Interviewer: What surface does the binder cover on this target, the bacterial regulatory protein RecX?

The target sequence is: MKIIELPKNLNGSNQNTPSGPSNFLQNDKDLENANSVSRRFISYRPRSEAELRIRLLKIFSHEVVSESVAQMYREGLLNDQRFAQMWVDSRQQSRPKSRKSIKQELLSKGISGHLAEKAISQLSDIDSAILCANKKARSLSRLGKDDFYKKLEGYLRRRGFSFSISRTVISEAWDLNQASSQNTADAINL

The starting design, a 63-residue minibinder, is: MSLSQEELRRLFDALLEQMRAVFEKLREALADEDFDEDEIEDLIDELKEIADDLYDIAAAMRR

This is the structural model for those sequences.
């Protein structure tokens, strides 16, 4: 699939036929189209400035892209600090990831290291791992200790948590699982 | 600030490494006979997002 490149025809060297009104209409159409694409792209979810620039550069000139990006800032549709915070909140809602994993995702979205570090600054890997492990452990409740440890260790590692944090959290999740099973057994006997 | 070719290249390389890592996570998670369907869906969705980003970046780099 070929990428359509927009022409740069301002300051044309053809001396025979100046097309001033046509050039203005084409630039106005290009900007109008870029703004439409921008608003649609952002409407699906929050976007970083880098994401928008990259999407628009597939079609539009750098000049049109910069003007559309500026317009999205004026409308309040772009804000990398807000994007980073919303990204972090979304990741931590149901299945938390480690701070390092979230930071790498933000950097891949073109968020600066400073804003990425600010967005993760209030996260605690031990607290996130506890939440993640306790939710996952419920589906592992009938396993023996070795299988419980193995499966939960793999899950936490894939979420980006360190080995030392994972070991502590798994041990506590196992103890809670055993206490819950013992309470159920005691209730049945009484 | 506009994106330079060097910045686009760095984003592209970072996403390739993330894609490789997500593939490894997916292979590991699927090796479990009782795999977690929600985890698998999340990993596949990550791969789709990365692929879309790589496509857009590659197209932008040609400009």
């Amino acid at each position: 699939m070929k990428i359509i490149e927009l022409p740069k025809n301002l300051n044309g060297s053809n001396q025979n036929t100046p097309s001033g009104p046509s050039n203005f209409l084409q630039n106005d159409k290009d900007l109008e189209n870029a703004n439409s694409v921008s608003r649609r792209f952002i409407s699906y979810r929050p976007r970083s400035e880098a994401e928008l620039r990259i999407r628009l550069l597939k079609i539009f000139s750098h000049e049109v892209v910069s003007e559309s990006v500026a317009q999205m800032y004026r409308e309040g549709l772009l804000n990398d600090q807000r994007f980073a915070q919303m990204w972090v909140d979304s990741r931590q809602q149901s299945r938390p990831k480690s701070r390092k994993s979230i930071k790498q995702e933000l950097l891949s979205k073109g968020i600066s290291g400073h804003l990425a570090e600010k967005a993760i600054s209030q996260l605690s890997d031990i607290d996130s791992a506890i939440l993640c492990a306790n939710k996952k452990a419920r589906s592992l409740s009938r396993l023996g200790k070795d299988d419980f440890y193995k499966k939960l260790e793999g899950y936490l590692r894939r979420r980006g948590f360190s080995f030392s944090i994972s070991r502590t959290v798994i041990s506590e999740a196992w103890d809670l699982n055993q206490a819950s099973s013992q309470n159920t057994a005691d209730a049945i006997n009484l | 600030m506009s994106l330079s070719q060097e910045e686009l290249r760095r984003l592209f390389d970072a996403l390739l490494e993330q894609m490789r890592a997500v593939f490894e996570k997916l292979r590991e998670a699927l090796a479990d006979e009782d795999f977690d369907e929600d985890e698998i869906e999340d990993l596949i969705d990550e791969l789709k997002e990365i692929a879309d980003d790589l496509y857009d970046i590659a197209a932008a780099m040609r400009r």

Designer: It covers a mostly helical surface rich in arginine and lysine. All structures and binding outcomes here come from computation, not measurement. The binder's two helices present acidic side chains to target residues including K58, R95, K109 and R158. Binder L3, L8 and I57 gather around the target's hydrophobic I54, while binder L11, L15 and Q18 meet target S108.

Interviewer: How does the first trial, E39→W/D56→Y, fare?

Designer: It is predicted to impair binding severely. In the binder's second helix, E39 rests on target Y155 and pairs with R158, while D56 forms salt bridges with target R55 and K58. Neutral aromatics cannot replace those charges, a plausible cause, though the variant cannot be placed reliably.

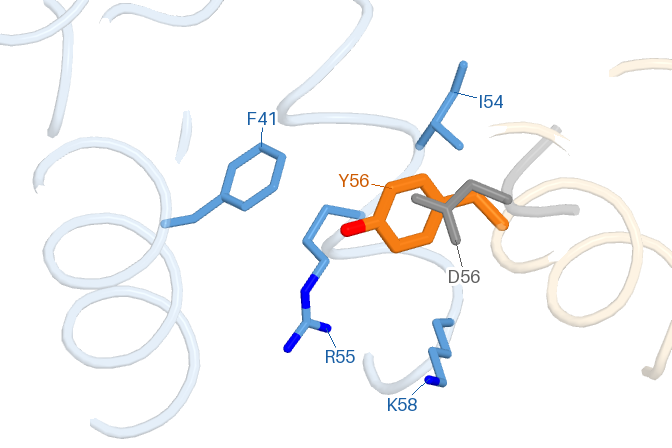
Binder D56→Y with target I54, R55 and K58, showing the old side chain in gray, the new in orange and target residues in blue. Only one of the repeated predictions is pictured each time, with dashes for its possible hydrogen bonds; only those that persist from model to model count as bonds in the text.

Interviewer: What about M1→W/D32→Y?

Designer: It ranks far worse than the start. Both are binder loop positions: M1 makes a backbone hydrogen bond to target R53, and D32 a salt bridge to target K151. Tyrosine removes that charge, but with no dependable model of the new complex, the cause stays uncertain.

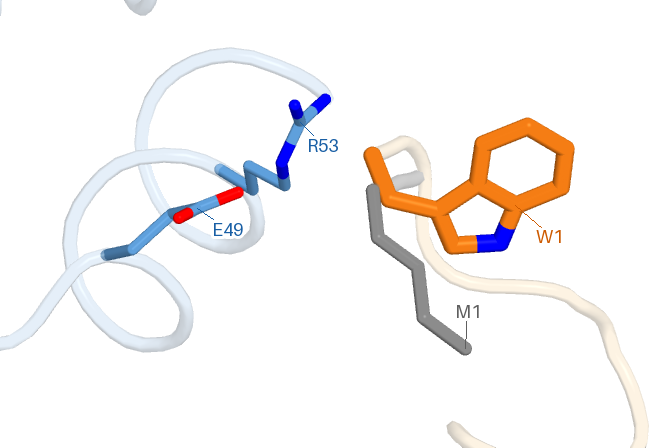
Binder M1→W with target E49 and R53.

Interviewer: And D32→Q/A59→V?

Designer: That comes out far behind in the prediction. Binder Q32 gives up target K151 and only grazes R158, while V59, in the second helix, rests on target K58 as alanine does. The lost salt bridge looks the likelier cause, though neither swap is tested alone.

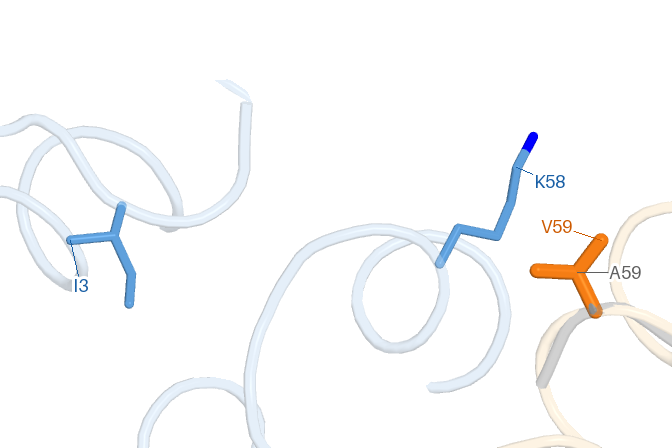
Binder A59→V with the target's I3 and K58.

Interviewer: What happens with L8→W/E39→I?

Designer: It is predicted to weaken binding sharply. L8, in the binder's first helix, sits against target I54, where tryptophan may be too bulky. Isoleucine cannot keep E39's salt bridge to target R158. Both explanations are inferences, since the variant's placement is uncertain.

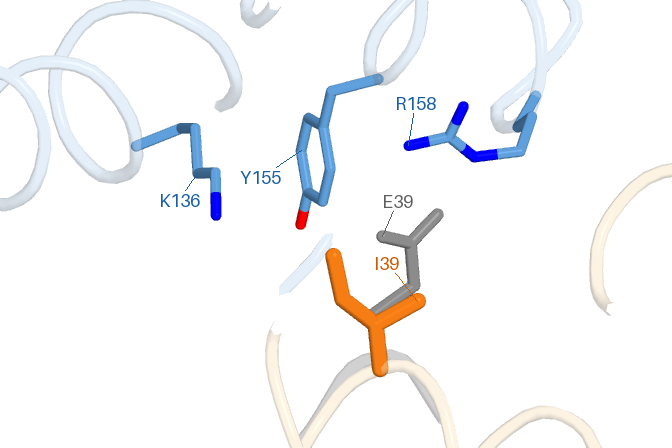
Binder E39→I, with the variant laid onto the earlier design's pose, beside target K136, Y155 and R158.

Interviewer: How does Q18→N/E39→W do?

Designer: It ranks much worse, with no trustworthy arrangement on the target. From the first helix, binder Q18 hydrogen-bonds to target S108 and the backbone of Q104. Asparagine is one carbon shorter and may not reach them, while tryptophan again removes the charge facing target R158.

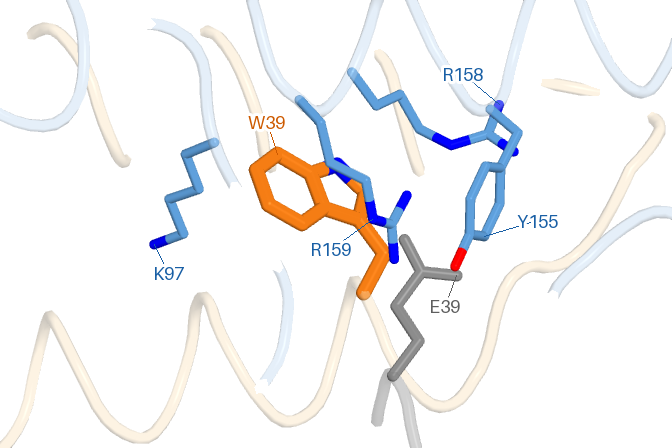
Binder E39→W with target K97, Y155, R158 and R159.

Interviewer: What does A14→S/A29→S do?

Designer: It falls far behind in the prediction. In the first helix, binder A14 just brushes target S108, and A29 lies against target R158. Serine is more polar and less favorable in helices, which may matter, but no reliable complex emerges, and these modest contacts don't explain so large a drop.

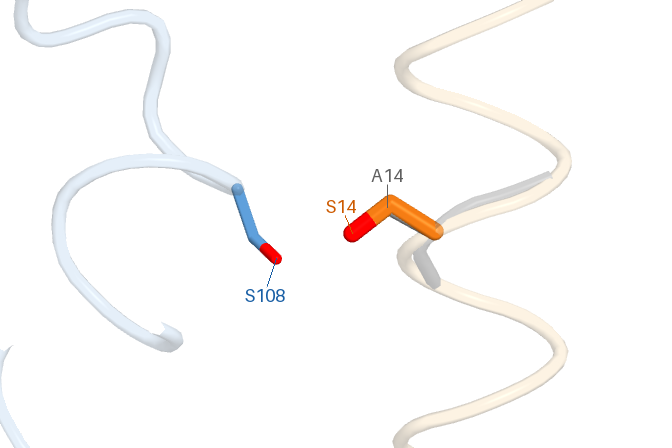
Binder A14→S, with the variant laid onto the earlier design's pose, beside target S108.

Interviewer: And E39→D/D42→Y?

Designer: That is predicted to impair binding greatly. Binder D39 keeps target Y155 and R158 and adds a salt bridge to R159. A turn along the helix, Y42 trades aspartate's salt bridge with target R95 for packing against R95, K97 and R159. This suggests that packing is a poor substitute for charge here, although the shorter D39 may share the blame.

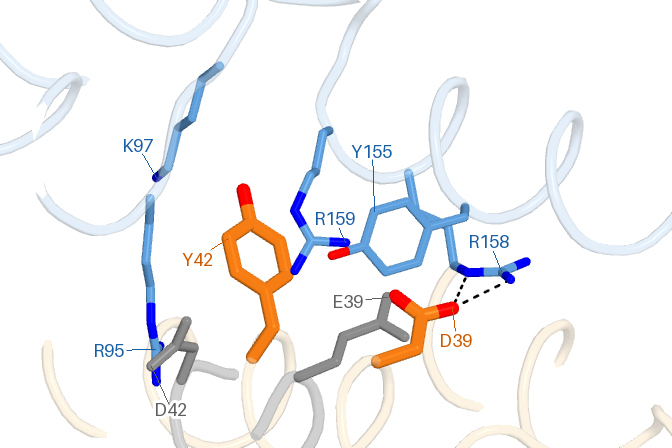
Binder E39→D/D42→Y with target R95, K97, Y155, R158 and R159.

Interviewer: What about E39→D/I57→F?

Designer: It ranks far worse, so the start remains the best design so far. The binder sits differently, with D39 pairing with target R158 and R159 but leaving Y155. In the second helix, I57 leans on target I54, whereas F57 finds no lasting partner. The ring may fit that hydrophobic patch poorly.

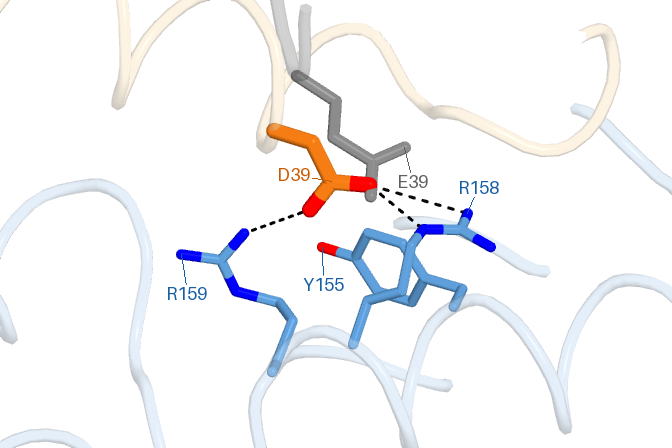
Binder E39→D with target Y155, R158 and R159.

Interviewer: How does L3→I/E28→D fare?

Designer: It is predicted to improve binding, and both swaps carry forward. In the binder's opening loop, I3 keeps leucine's contact with target I54 and adds R53. In the first helix, D28 retains the salt bridges to target R157 and R158 and now also lies against R158. Elsewhere, binder D42 gains packing on target R95. Either swap may refine the fit while preserving the chemistry.

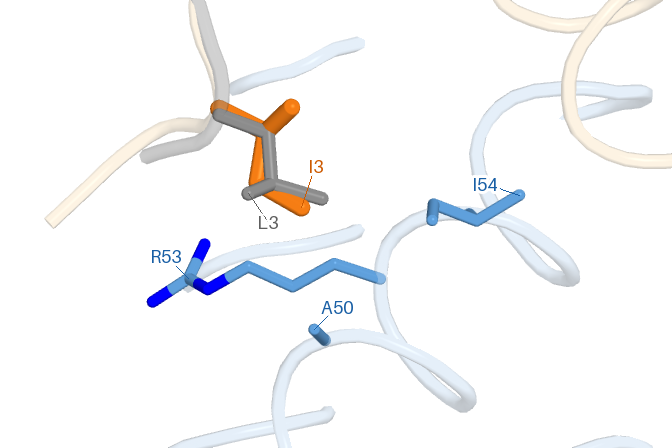
Binder L3→I with target A50, R53 and I54.

Interviewer: On that new base, what does M1→G/I57→T do?

Designer: It comes out far behind in the prediction. The binder adopts a different position, where G1 loses the backbone hydrogen bond to target R53 and merely skims S61. T57 leaves target I54 and hardly meets I59. Smaller, more polar threonine may be a poor partner for the hydrophobic patch.

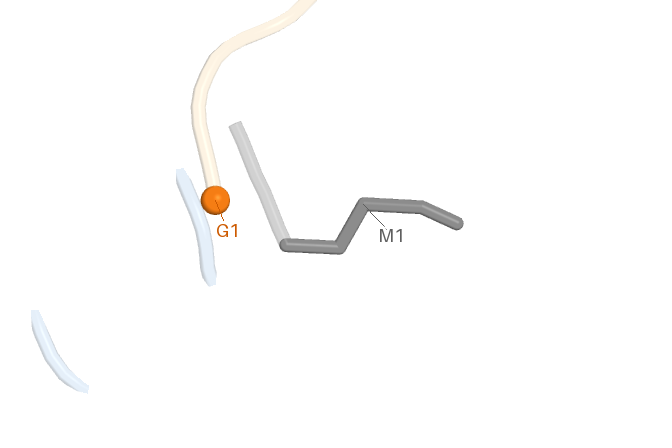
Binder M1→G, with the old binder laid onto the new pose and no target residue close enough to draw.

Interviewer: And E49→K/I57→T?

Designer: It is predicted to weaken binding greatly. E49, in the binder's second helix, pairs with target R45 and K109, though it lies near the acidic E51. Lysine reverses the charge and holds no steady contact, while T57 only grazes target I54. The binder shifts, its I3 and L8 lose target I54, and its Q18 loses the bond to target S108. Either swap could drive that disruption.

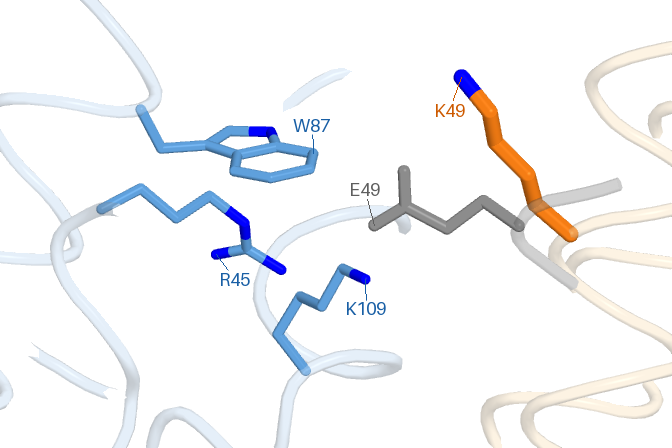
Binder E49→K with target R45, W87 and K109.

Interviewer: What happens with K25→N/D53→S?

Designer: It comes out ahead in the prediction and becomes the best design so far. In the first helix, binder N25 rests on target R158 and hydrogen-bonds to its backbone, as lysine does, but without a positive charge. In the second, S53 gives up aspartate's salt bridge to target K109, now barely reaching it, but also removes a negative charge near target E51. Reduced repulsion at either site could explain the gain.

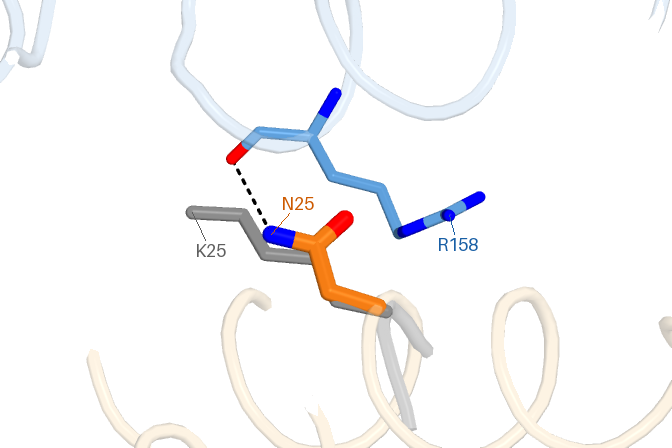
Binder K25→N with target R158.

Interviewer: From there, how does M1→G/E46→Q do?

Designer: It ranks about the same and is not kept. Binder G1 preserves the backbone bond to target R53, which needs no side chain. In the second helix, Q46 turns a salt bridge with target K97 into a hydrogen bond and removes a like charge near E105. Binder D42 also gains a salt bridge to target R159. The gains and losses may cancel.

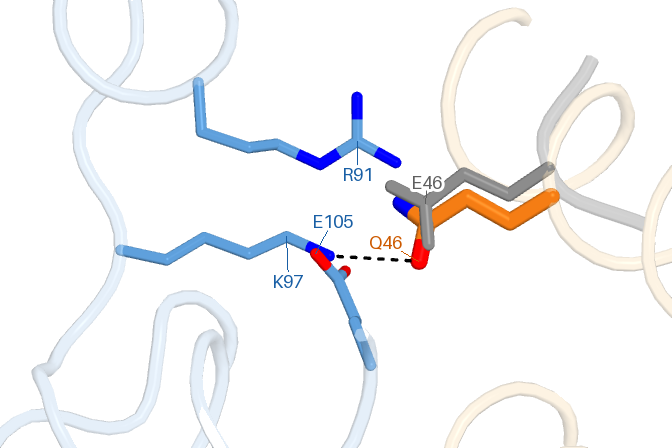
Binder E46→Q with target R91, K97 and E105.

Interviewer: What about L43→Y/E46→Q?

Designer: Predicted binding is essentially unchanged, so neither swap stays. In the second helix, L43 has no regular partner, while Y43 reaches target R158. Q46 only brushes target K97 and E105. Binder A14, Q18 and D42 gain contacts with target S108, E105 and R159 respectively, perhaps just offsetting the lost salt bridge to K97.

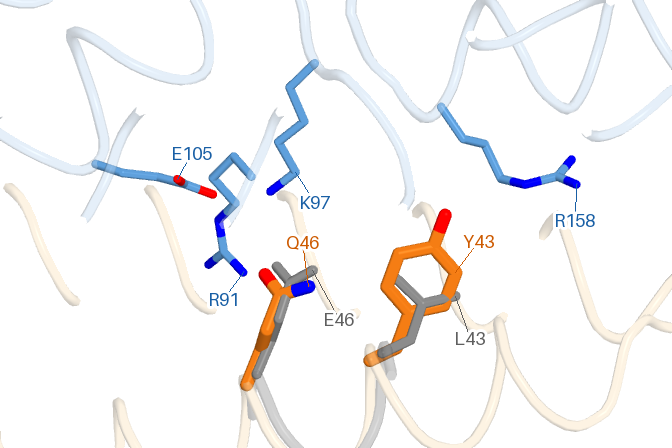
Binder L43→Y/E46→Q with target R91, K97, E105 and R158.

Interviewer: And D28→Q/A60→I?

Designer: That ranks worse and is dropped. Neutral Q28 loses the salt bridges to target R157 and R158. Near the end of the second helix, I60 adds target K58 to alanine's contacts with I54 and L57. Other contacts rearrange, with binder I3 leaving target I54 and binder Q18 losing its bond to target Q104. Lost charge, added bulk or both may be responsible.

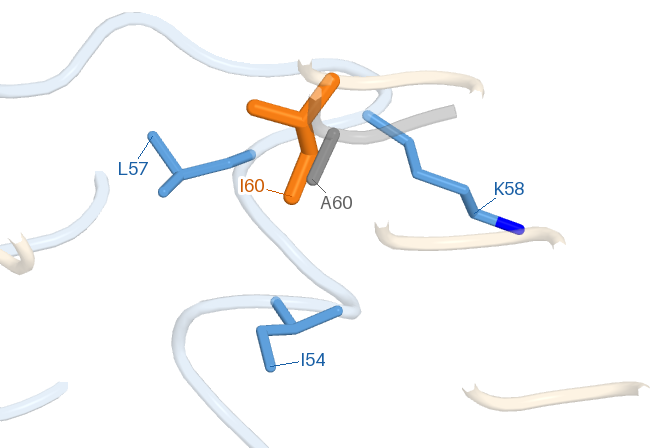
Binder A60→I with target I54, L57 and K58.

Interviewer: How does M1→G/S2→D fare?

Designer: It comes out level in the prediction and is not adopted. Binder G1 keeps the backbone bond to target R53. Beside it, S2 scarcely meets target R53 and H62, whereas D2 forms a salt bridge with the first and rests on the second. Binder A60 loses target L57, which may offset that gain.

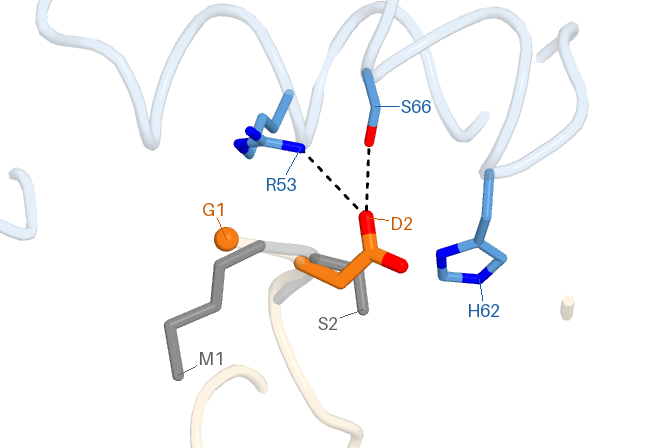
Binder M1→G/S2→D with target R53, H62 and S66.

Interviewer: What does D38→L/Y55→F do?

Designer: It ranks about the same, and neither swap carries forward. In the second helix, binder D38 only skims target R95 and L38 has no stable contact, while either ring at position 55 just grazes target K58. Both positions seem too peripheral to matter much.

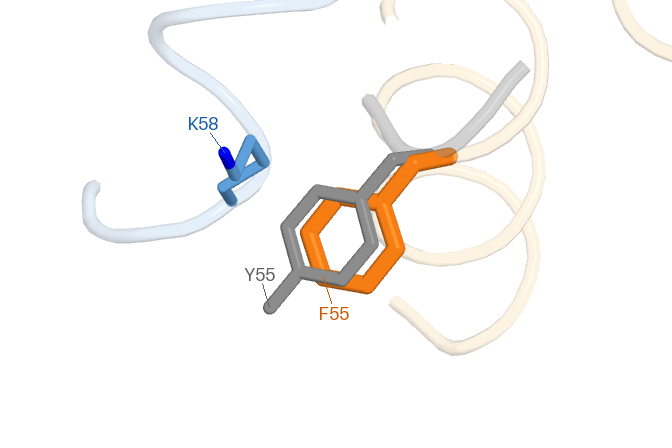
Binder Y55→F with target K58.

Interviewer: Which design is best overall?

Designer: The one carrying L3→I/K25→N/E28→D/D53→S. It ranks better than the start, and its interface is modelled with confidence.

Its sequence is: MSISQEELRRLFDALLEQMRAVFENLRDALADEDFDEDEIEDLIDELKEIADSLYDIAAAMRR

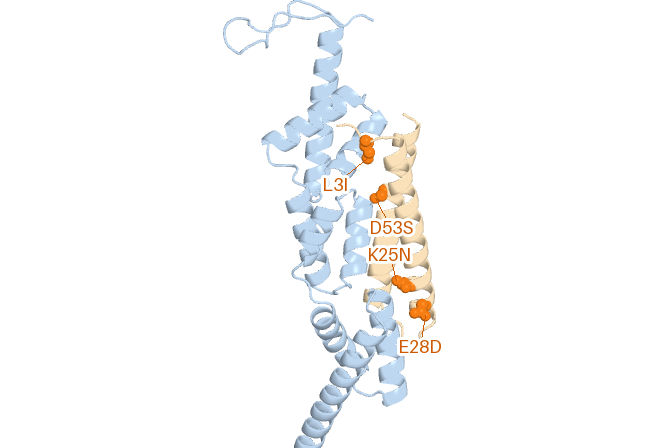
The whole final complex, with the target pale blue, the binder pale orange and the side chains that differ from the start as orange spheres.

Interviewer: So what does this target want from a binder?

Designer: The predictions favor acidic side chains facing its basic residues. Binder D28 and E39 pair with target R158, D32 with K151, D42 with R95, E49 with R45 and K109, and D56 with R55 and K58. Every trial that removes one of those charges ranks behind, although swaps always come in pairs, so individual contributions are inferred.

They also favor aliphatic side chains at binder positions 3, 8 and 57 around target I54, and glutamine at 18 for hydrogen bonds to target Q104 and S108. Small, neutral, polar residues appear to suit binder positions 25 and 53, where the originals sit near like charges. Binder positions 1, 2, 38, 43, 46 and 55 tolerate some change without predicted gain.

The changes to avoid, on these predictions, are trading the main salt bridges for bulk, reversing the charge at binder position 49, putting aromatics at 8 or 57 or threonine at 57, and replacing both A14 and A29 with serine.